The target was a DUF3846 domain-containing protein from Clostridia.

Target sequence: MIVLKKEPGKDPVLTDIDNTLEAFQKNVGGYIETVTLTEELMIVCNEEGRIQSLPYNCTVMNADFYGTILIAGIDGDEFTDVPTTTAKFFSKLVQVKGNE

Starting binder sequence: RIRAEGRFGFNFKNEEEARRAFRQLEELFEDLLEEVPGEDEDEIRGIIEGFLQVARVFYRYFRRRGDEEGIRLYEEAVEKIRNR

In silico complex, binder last:
Amino acid sequence: MIVLKKEPGKDPVLTDIDNTLEAFQKNVGGYIETVTLTEELMIVCNEEGRIQSLPYNCTVMNADFYGTILIAGIDGDEFTDVPTTTAKFFSKLVQVKGNE
Amino acid sequence: RIRAEGRFGFNFKNEEEARRAFRQLEELFEDLLEEVPGEDEDEIRGIIEGFLQVARVFYRYFRRRGDEEGIRLYEEAVEKIRNR
């Protein structure tokens, strides 16, 4: 499946990963937490990012994220490809640093 | 846990913070539109769609809080897109 992967200090990139818990966990570096971004998109991040002292990554709409995050599409109750039609907007969205 | 359960929306401390975040989103949207050639209608449509998807999240927050100023910010943003 195609996700938008944003690593700390790097530009976001469309990345092909397996649609499995193991693949999500490998990419975020631990147990996952999901944060609803829109009705069609979800952020997948490390559940313990702050506790594990992972590096600050980005701020999305006043929510701070630590460590690598993934943006994935939602189809019902399952993850699916991030749409390419809106990918430019969401790539820009995850690069914005907010006031801390 | 791999299921897309949607446990969280954006959790702003107060209405002022949400309105500030929405205005920042609008600036990002406008900056991004200026970066794209005016002839690239597919790219422009994708940027507009992305903005509206996130803007609706703010609209729901403003509605839940009864924040009339926030609702007005959303409505003005949508009207500007319609009149583009």
């Amino acid at each position: 499946m195609i996700v938008l992967k944003k690593e700390p200090g790097k530009d976001p990139v469309l990345t092909d990963i397996d649609n499995t818990l193991e693949a999500f966990q490998k990419n975020v570096g631990g147990y996952i937490e999901t944060v609803t971004l829109t009705e069609e998109l979800m952020i997948v991040c490390n559940e313990e990012g702050r506790i594990q002292s992972l590096p600050y990554n980005c701020t999305v709409m006043n929510a701070d994220f630590y460590g690598t995050i993934l943006i994935a599409g939602i189809d019902g109750d399952e993850f699916t490809d991030v749409p390419t039609t809106t990918a430019k907007f969401f790539s820009k969205l995850v690069q914005v640093k907010g006031n801390e | 846990r791999i299921r897309a359960e949607g446990r969280f929306g954006f959790n702003f401390k107060n209405e002022e913070e949400a309105r500030r975040a929405f205005r920042q989103l609008e600036e990002l949207f406008e900056d991004l539109l200026e970066e794209v050639p005016g002839e690239d209608e597919d790219e422009i449509r994708g940027i507009i769609e992305g903005f509206l998807q996130v803007a609706r999240v703010f609209y729901r927050y403003f509605r839940r809080r009864g924040d009339e100023e926030g609702i007005r910010l959303y409505e003005e943003a949508v009207e500007k897109i319609r009149n583009r």

Every structure and binding outcome here came from computational prediction, not from measurement.

## Design 1

F10S/D42V was applied to the starting binder, the first baseline. Binder Phe10, in the N-terminal loop, lay against target Met61, while Asp42, in helix 2, had no stable partner on the target. With both mutations in place, the binder was predicted to match the baseline, which was retained. Neither new residue engaged the target, but binder Val57 picked up Met61, perhaps compensating for the missing ring.

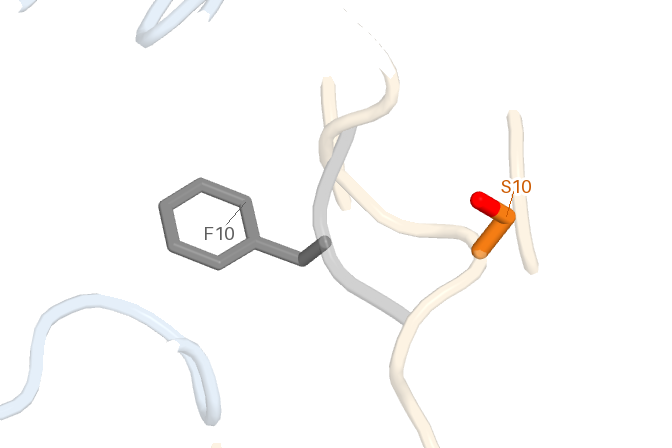
F10S, with the old binder laid onto the new pose, the old side chain gray and the new one orange; target residues, blue elsewhere, are too distant to appear. Each close-up shows one of several predicted models, with close polar atoms joined by dashes; a bond that most other predictions lack is treated as absent in the text.

## Design 2

Before E5V/L28V/E43R/I47V, binder Leu28 in helix 1 rested on target Phe89, Lys92 and Leu93. Binder Glu43 formed a salt bridge with Lys88, Ile47 grazed Phe89, and Glu5 was free. The mutations yielded a looser predicted binder and were dropped. Val5 gained a backbone hydrogen bond to target Thr34, but Val28 reached only Lys92, and Arg43 put a positive charge beside Lys88. Thinner packing and repulsion were both plausible causes.

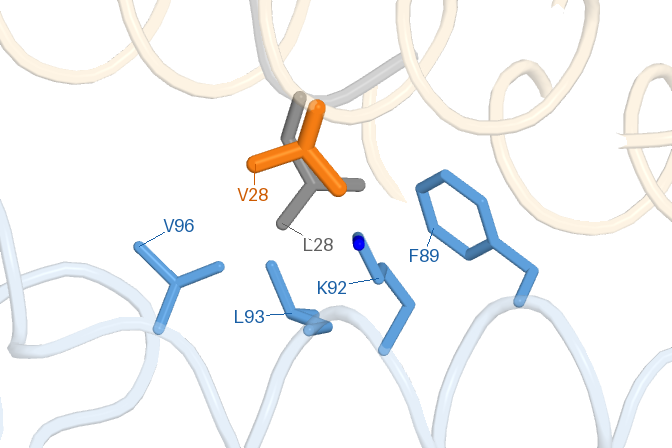
L28V with target Phe89, Lys92, Leu93 and Val96.

## Design 3

I2L/F8Y/N11R altered the binder's loop, where Phe8 touched target Val35 and neither Ile2 nor Asn11 held a lasting contact. Of the baseline and the variant, the better predicted binder was the variant, which became the new baseline.

Leu2 settled against target Thr20, Leu21, Phe24 and Phe79, a largely hydrophobic patch suited to leucine. Tyr8 lay on target Glu33 and made a backbone-to-backbone hydrogen bond with Thr36, while Arg11 stayed free. Binder Arg1 also paired with target Glu78, and Phe10 gained Val35 and Thr36. The loop appeared to have docked more fully, although no single mutation could be credited.

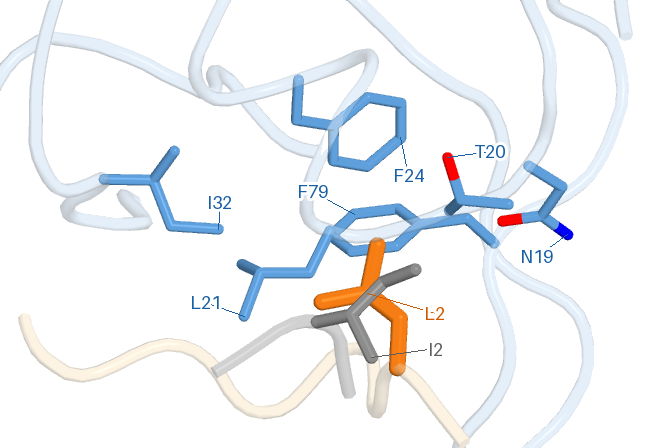
I2L with target Thr20, Leu21, Phe24 and Phe79.

## Design 4

L2I/R3P/A4E/R60Y changed the binder leucine on that patch and Arg3, which brushed target Asp77 and Phe79. Binder Ala4 sat against Asp77, Glu78 and Phe79, sharing a backbone hydrogen bond with Asp77, and Arg60 paired with target Glu39. Basically, the mutations pushed predicted binding downward, and the baseline stood. Ile2 and Glu4 both lost the target, while Tyr60 hydrogen-bonded to Glu39. Glutamate was probably unwelcome beside two acidic residues, and β-branched isoleucine may have fitted the patch poorly.

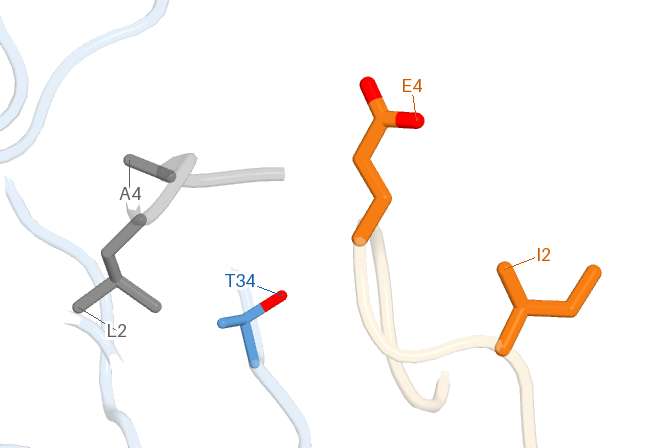
L2I and A4E with target Thr34, the old binder laid onto the new pose.

## Design 5

A4D/G6Y/F10L/L28Y revisited binder Ala4, beside target Asp77, and Leu28, on the target helix bearing Phe89. Binder Gly6 skimmed Thr34, Thr36 and Met42, and Phe10 now nestled among target Val35, Thr36, Leu37, Val60, Met61, Ala63 and Phe65. Predicted affinity after these mutations was greatly reduced, and none was kept. Asp4 lost contact, Leu10 held only Met61, and both tyrosines made only glancing contact. Several anchors had probably weakened at once.

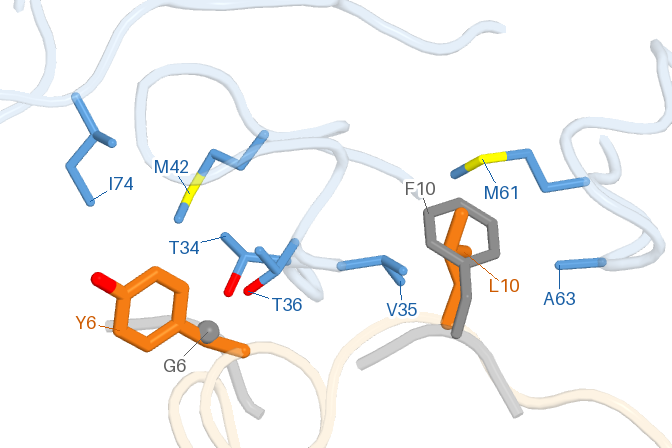
F10L and G6Y with target Thr34, Val35, Met42 and Met61.

## Design 6

A4D/F10G changed just two of those binder residues, the alanine against target Asp77 and the phenylalanine in the hydrophobic pocket around Met61. The predicted outcome was a loss of binding, so the baseline stayed. Asp4 merely brushed target Thr34, Gly10 scarcely reached Val35 and Met61, and binder Leu2 left Leu21 and Phe24. Charge repulsion, an emptied pocket or both may have loosened the loop.

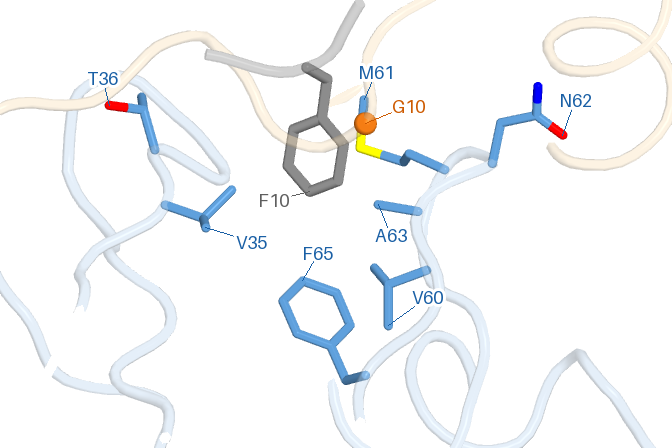
F10G with target Val35, Val60, Met61 and Phe65.

## Design 7

F10V/E17S/F51D replaced the binder's pocket-filling Phe10, along with Glu17, which touched target Asn62, and Phe51, which leaned on Phe89 from helix 2. With these in place, the binder was predicted to underperform the baseline by a wide margin and was set aside. No reliable pose emerged, so its contacts were unknown. Shrinking one aromatic anchor and turning another into a charge could both have been costly.

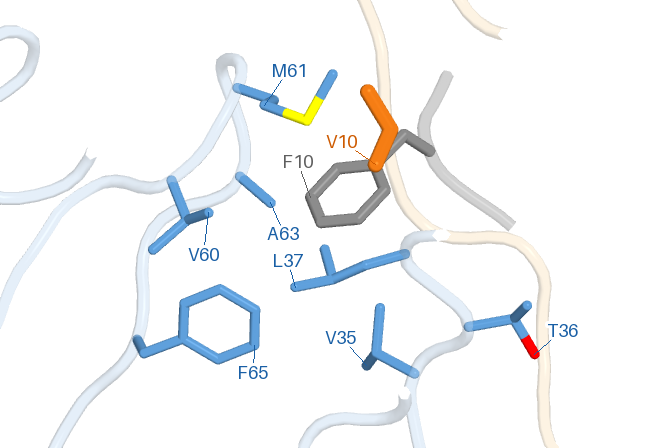
F10V with target Val35, Leu37, Met61 and Phe65.

## Design 8

F29L/I47T involved two marginal contacts on the binder's helices: Phe29 grazed target Phe89, and Ile47 grazed Lys88 and Phe89. The pair yielded a looser modelled binder and was discarded. Leu29 had no stable contact, and Thr47 lightly touched target Thr85 and Phe89. These small changes did not readily explain the loss; the original residues may have supported the binder's own fold.

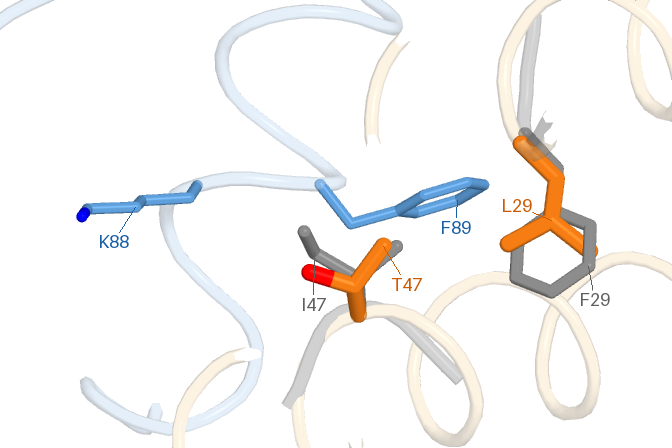
I47T and F29L with target Lys88 and Phe89.

## Design 9

R1Q/L28M changed binder Arg1, salt-bridged to target Glu78, and Leu28, seated on Phe89, Lys92 and Leu93. Between baseline and variant, the prediction favored the variant, and both mutations were carried forward. Gln1 gave up the salt bridge, but Met28 kept leucine's partners and extended to target Val96, while binder Val54 gained Phe89. The longer, flexible methionine may have fitted this helix better, though it was never tested alone.

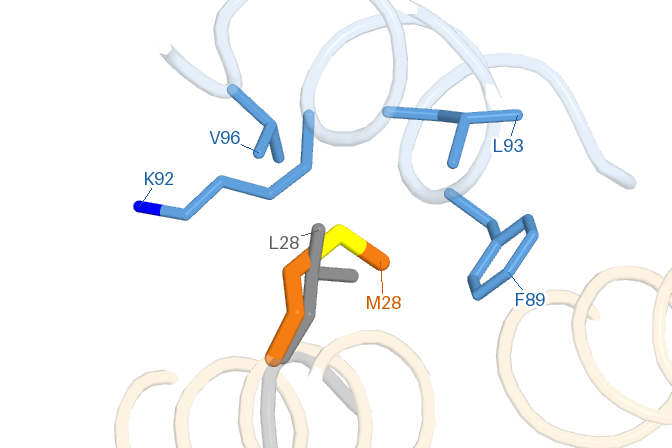
L28M with target Phe89, Lys92, Leu93 and Val96.

## Design 10

G9P/E43R altered binder Gly9, which hardly touched target Thr36, and Glu43, the salt-bridge partner of Lys88. Basically, this pushed computed binding downward, and the baseline remained. Pro9 pressed on target Val35 and Thr36, but binder Phe10 lost Val35 and Phe65. Arg43 again faced the positive Lys88. Repulsion was a likely contributor, as in design 2, and the rigid proline may also have shifted the neighboring ring.

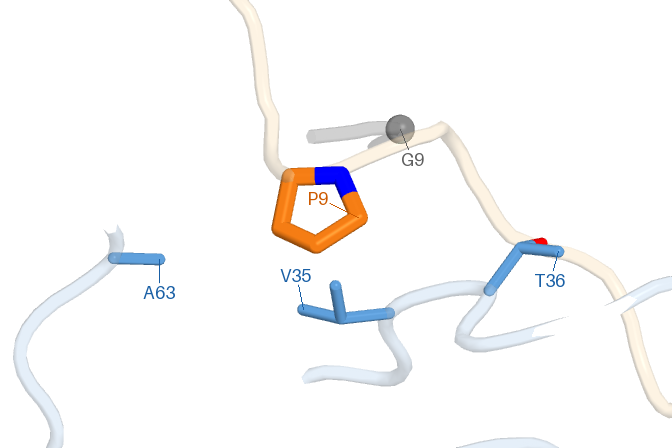
G9P with target Val35, Thr36 and Ala63.

## Design 11

Before E5L/E43Q/V54H, binder Glu5 made a backbone hydrogen bond to target Thr34, Glu43 paired with Lys88, and Val54 sat among Met61, Phe89 and Phe90. Expected affinity after the mutations was sharply reduced, and they were rejected. Leu5 lost the hydrogen bond, and Gln43 touched Lys88 without a salt bridge. His54 contacted target Leu37, Met61, Phe89 and Leu93, but burying a larger, polar ring among such hydrophobic residues probably carried a penalty.

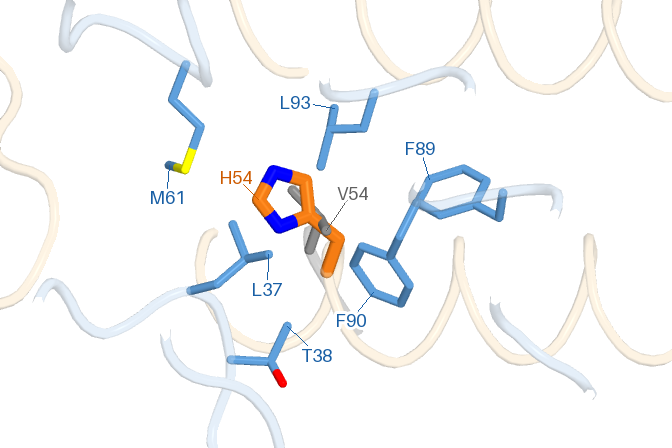
V54H with target Leu37, Met61, Phe89, Phe90 and Leu93.

## Design 12

D31E/E49R/Q53M/Y61R mainly concerned binder helix 2, where Glu49 touched target Thr86 and Gln53 touched Glu40. Binder Asp31 and Tyr61 had no lasting target contacts. The predicted outcome was a gain in binding, and this design became the baseline.

Arg49 lay along target Pro83 and Thr86 and hydrogen-bonded to Thr85, while Met53 added Leu41 to its Glu40 contact. Binder Glu31 and Arg61 remained free, so the longer reach at 49 and the nonpolar surface at 53 were the likelier causes. The gain came even though binder Glu43 lost its salt bridge to Lys88.

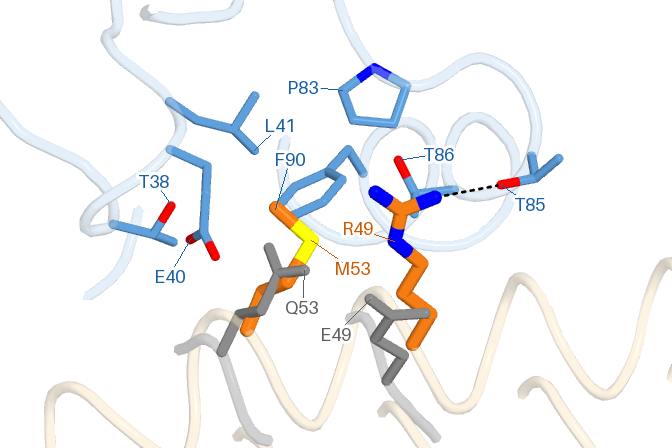
Q53M and E49R with target Glu40, Leu41, Pro83, Thr85 and Thr86.

## Design 13

G6N/E31W/G50W/F51Y enlarged four binder residues. Gly6 skimmed target Thr34, Thr36 and Met42, Glu31 was free, Gly50 lay near target Thr86, Phe89 and Phe90, and Phe51 rested on Phe89. With these mutations, the binder was predicted to fall far short of the baseline and was abandoned. It could not be placed on the target with confidence. One possible reason was that tryptophan could not fit where glycine had let helix 2 approach closely.

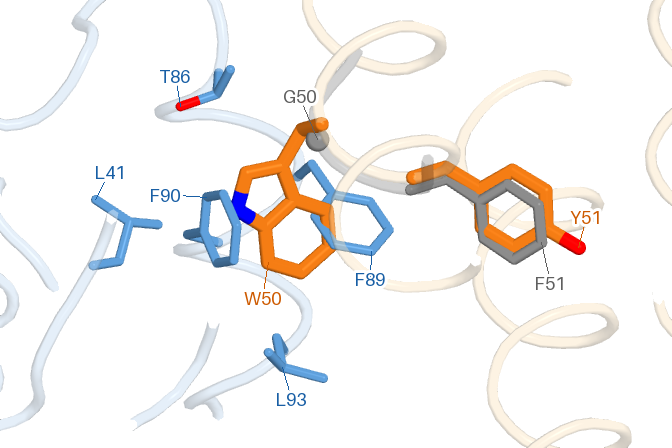
G50W and F51Y with target Thr86, Phe89 and Phe90, the variant laid onto the earlier design's pose.

## Design 14

R7Y/F10Y/M53L/V57H changed binder Arg7, which brushed target Thr34, Phe10 in its pocket, Met53 on target Glu40 and Leu41, and Val57 on Thr38. The set yielded a much looser predicted binder and was not adopted. Tyr10 hydrogen-bonded to the backbone of target Leu37 but packed against only Leu37 and Met61. Leu53 shifted to target Phe90, Tyr7 grazed Thr36, and His57 lost contact. The new hydrogen bond apparently could not offset packing lost in both loop and helix.

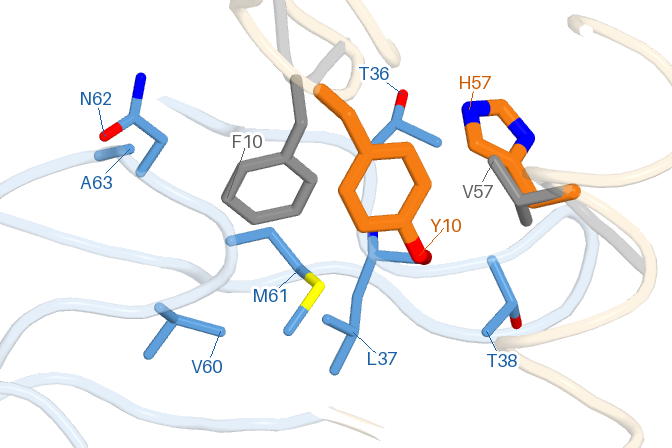
F10Y and V57H with target Leu37, Thr38, Val60 and Met61.

## Design 15

A4P/F10Y/M28L replaced binder Ala4, bonded to target Asp77, Phe10 in the Met61 pocket, and Met28 on Phe89, Lys92 and Leu93. Of baseline and variant, neither was predicted to bind better, so the baseline was kept. Pro4 retained only target Phe79, Tyr10 behaved as before, and Leu28 covered methionine's partners plus Val96. New backbone hydrogen bonds, from binder Arg7 to target Thr36 and binder Arg11 to target Met61, suggested that a rearranged loop made up for the losses.

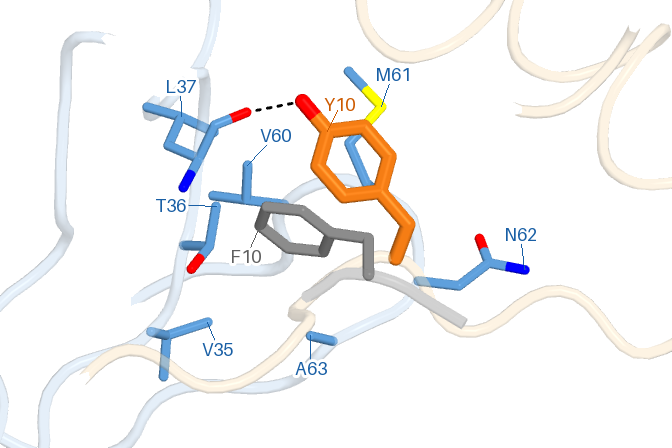
F10Y with target Val35, Leu37, Met61 and Asn62.

## Design 16

F10Y/L32A combined the same pocket mutation with a change at binder Leu32, which lay in helix 1 against target Lys88, Phe89 and Lys92. Basically, the pair pushed predicted binding steeply downward and was dropped. Tyr10 again bonded to target Leu37, Ala32 reached only Lys92, and binder Leu2 lost Thr20 and Leu21. Since design 15 had tolerated tyrosine, shortening Leu32 was a likely cause, although that tolerance may have depended on the accompanying mutations.

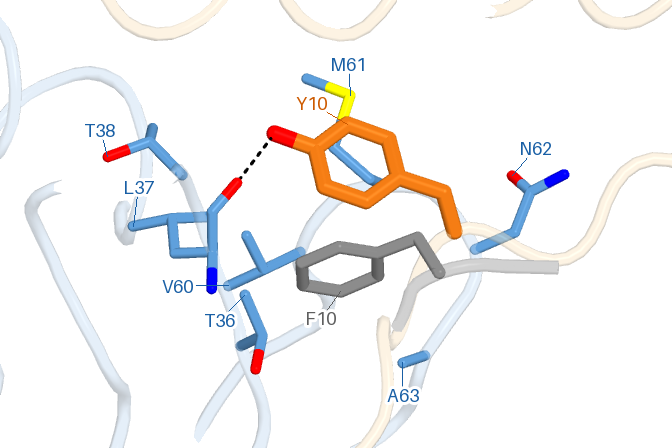
F10Y with target Thr36, Leu37, Thr38 and Met61.

## Design 17

L2W/A4I/F10L/L32Y altered four binder anchors: Leu2 on the target's Phe24 patch, Ala4 beside Asp77, Phe10 in the Met61 pocket, and Leu32 against Phe89. Computed affinity after these mutations was greatly reduced, and the baseline held. Tyr32 preserved leucine's contacts, but Trp2 met only target Leu21 and Ile32, Ile4 lost the backbone bond, and Leu10 kept only Met61. The damage probably lay in the loop, with too much bulk at 2 and 4 and too little at 10.

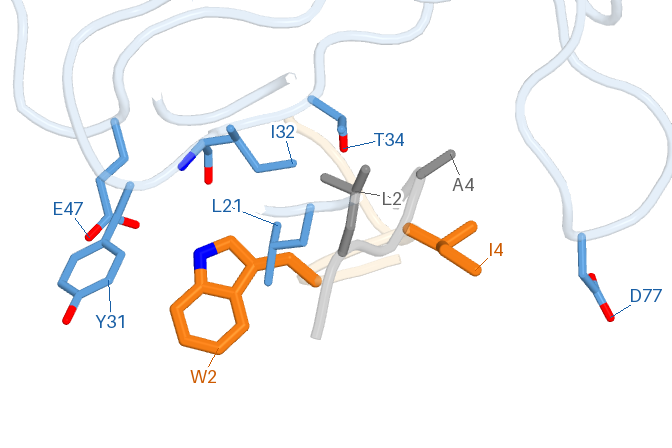
L2W and A4I with target Leu21, Ile32, Thr34 and Asp77, the old binder laid onto the new pose.

## Design 18

G9V/L25M changed binder Gly9, in faint contact with target Thr36, and Leu25, at the edge of Phe89 and Leu93. The predicted outcome was no real change in binding, and neither mutation was kept. Val9 entered the pocket of target Val35, Leu37, Val60, Met61 and Phe65 and formed a backbone hydrogen bond with Thr36. Met25 settled onto Phe89 and Leu93. However, binder Leu2 lost Thr20 and Ala4 stopped packing against Asp77 and Glu78, so gains and losses seemed to cancel.

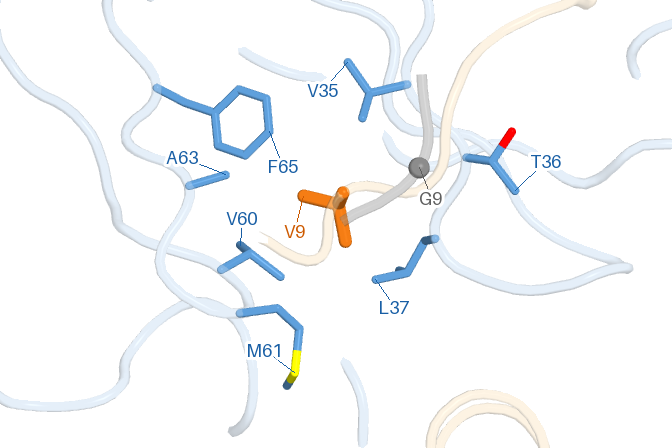
G9V with target Val35, Thr36, Leu37, Met61 and Phe65.

## The resulting binder

The best binder was design 12, predicted to bind far better than the start. It carried R1Q/I2L/F8Y/N11R/L28M/D31E/E49R/Q53M/Y61R, and its interface was modelled with confidence.

Final sequence: QLRAEGRYGFRFKNEEEARRAFRQLEEMFEELLEEVPGEDEDEIRGIIRGFLMVARVFYRRFRRRGDEEGIRLYEEAVEKIRNR

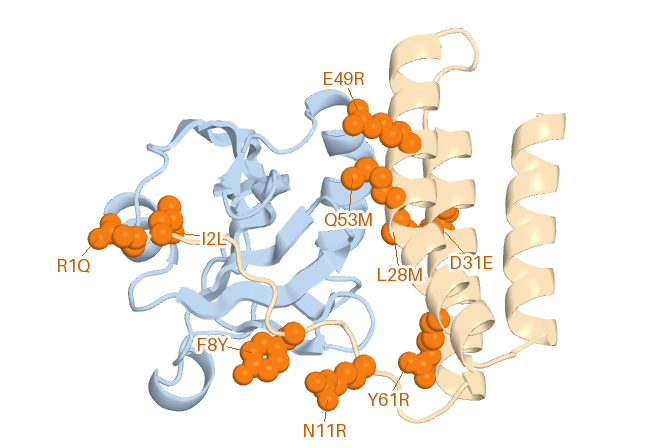
The whole final complex, with the target pale blue, the binder pale orange and side chains that differ from the start as orange spheres.

## What the predictions favored

In the binder's loop, the predictions favored leucine at 2 against target Leu21, Phe24 and Phe79, and a small, uncharged residue at 4 beside Asp77 and Glu78. Binder Tyr8 paired its backbone with target Thr36, and Phe10 filled the pocket around Met61. Once the loop had docked, every design with a smaller residue at 10 fared worse, and tyrosine was tolerated in only one combination.

On the binder's helices, they favored hydrophobic side chains around target Phe89 and Phe90: methionine or leucine at 28, leucine at 32, phenylalanine at 51 and valine at 54. Binder Arg49 and Met53 extended the interface to target Thr85 and Leu41.

They disfavored designs with an acid at binder position 4, a positive charge at 43 facing target Lys88, polar residues at 51 or 54, tryptophan at 2 or 50, or shortened side chains at 28 or 32. Because mutations always came in groups, each of these preferences remained an inference.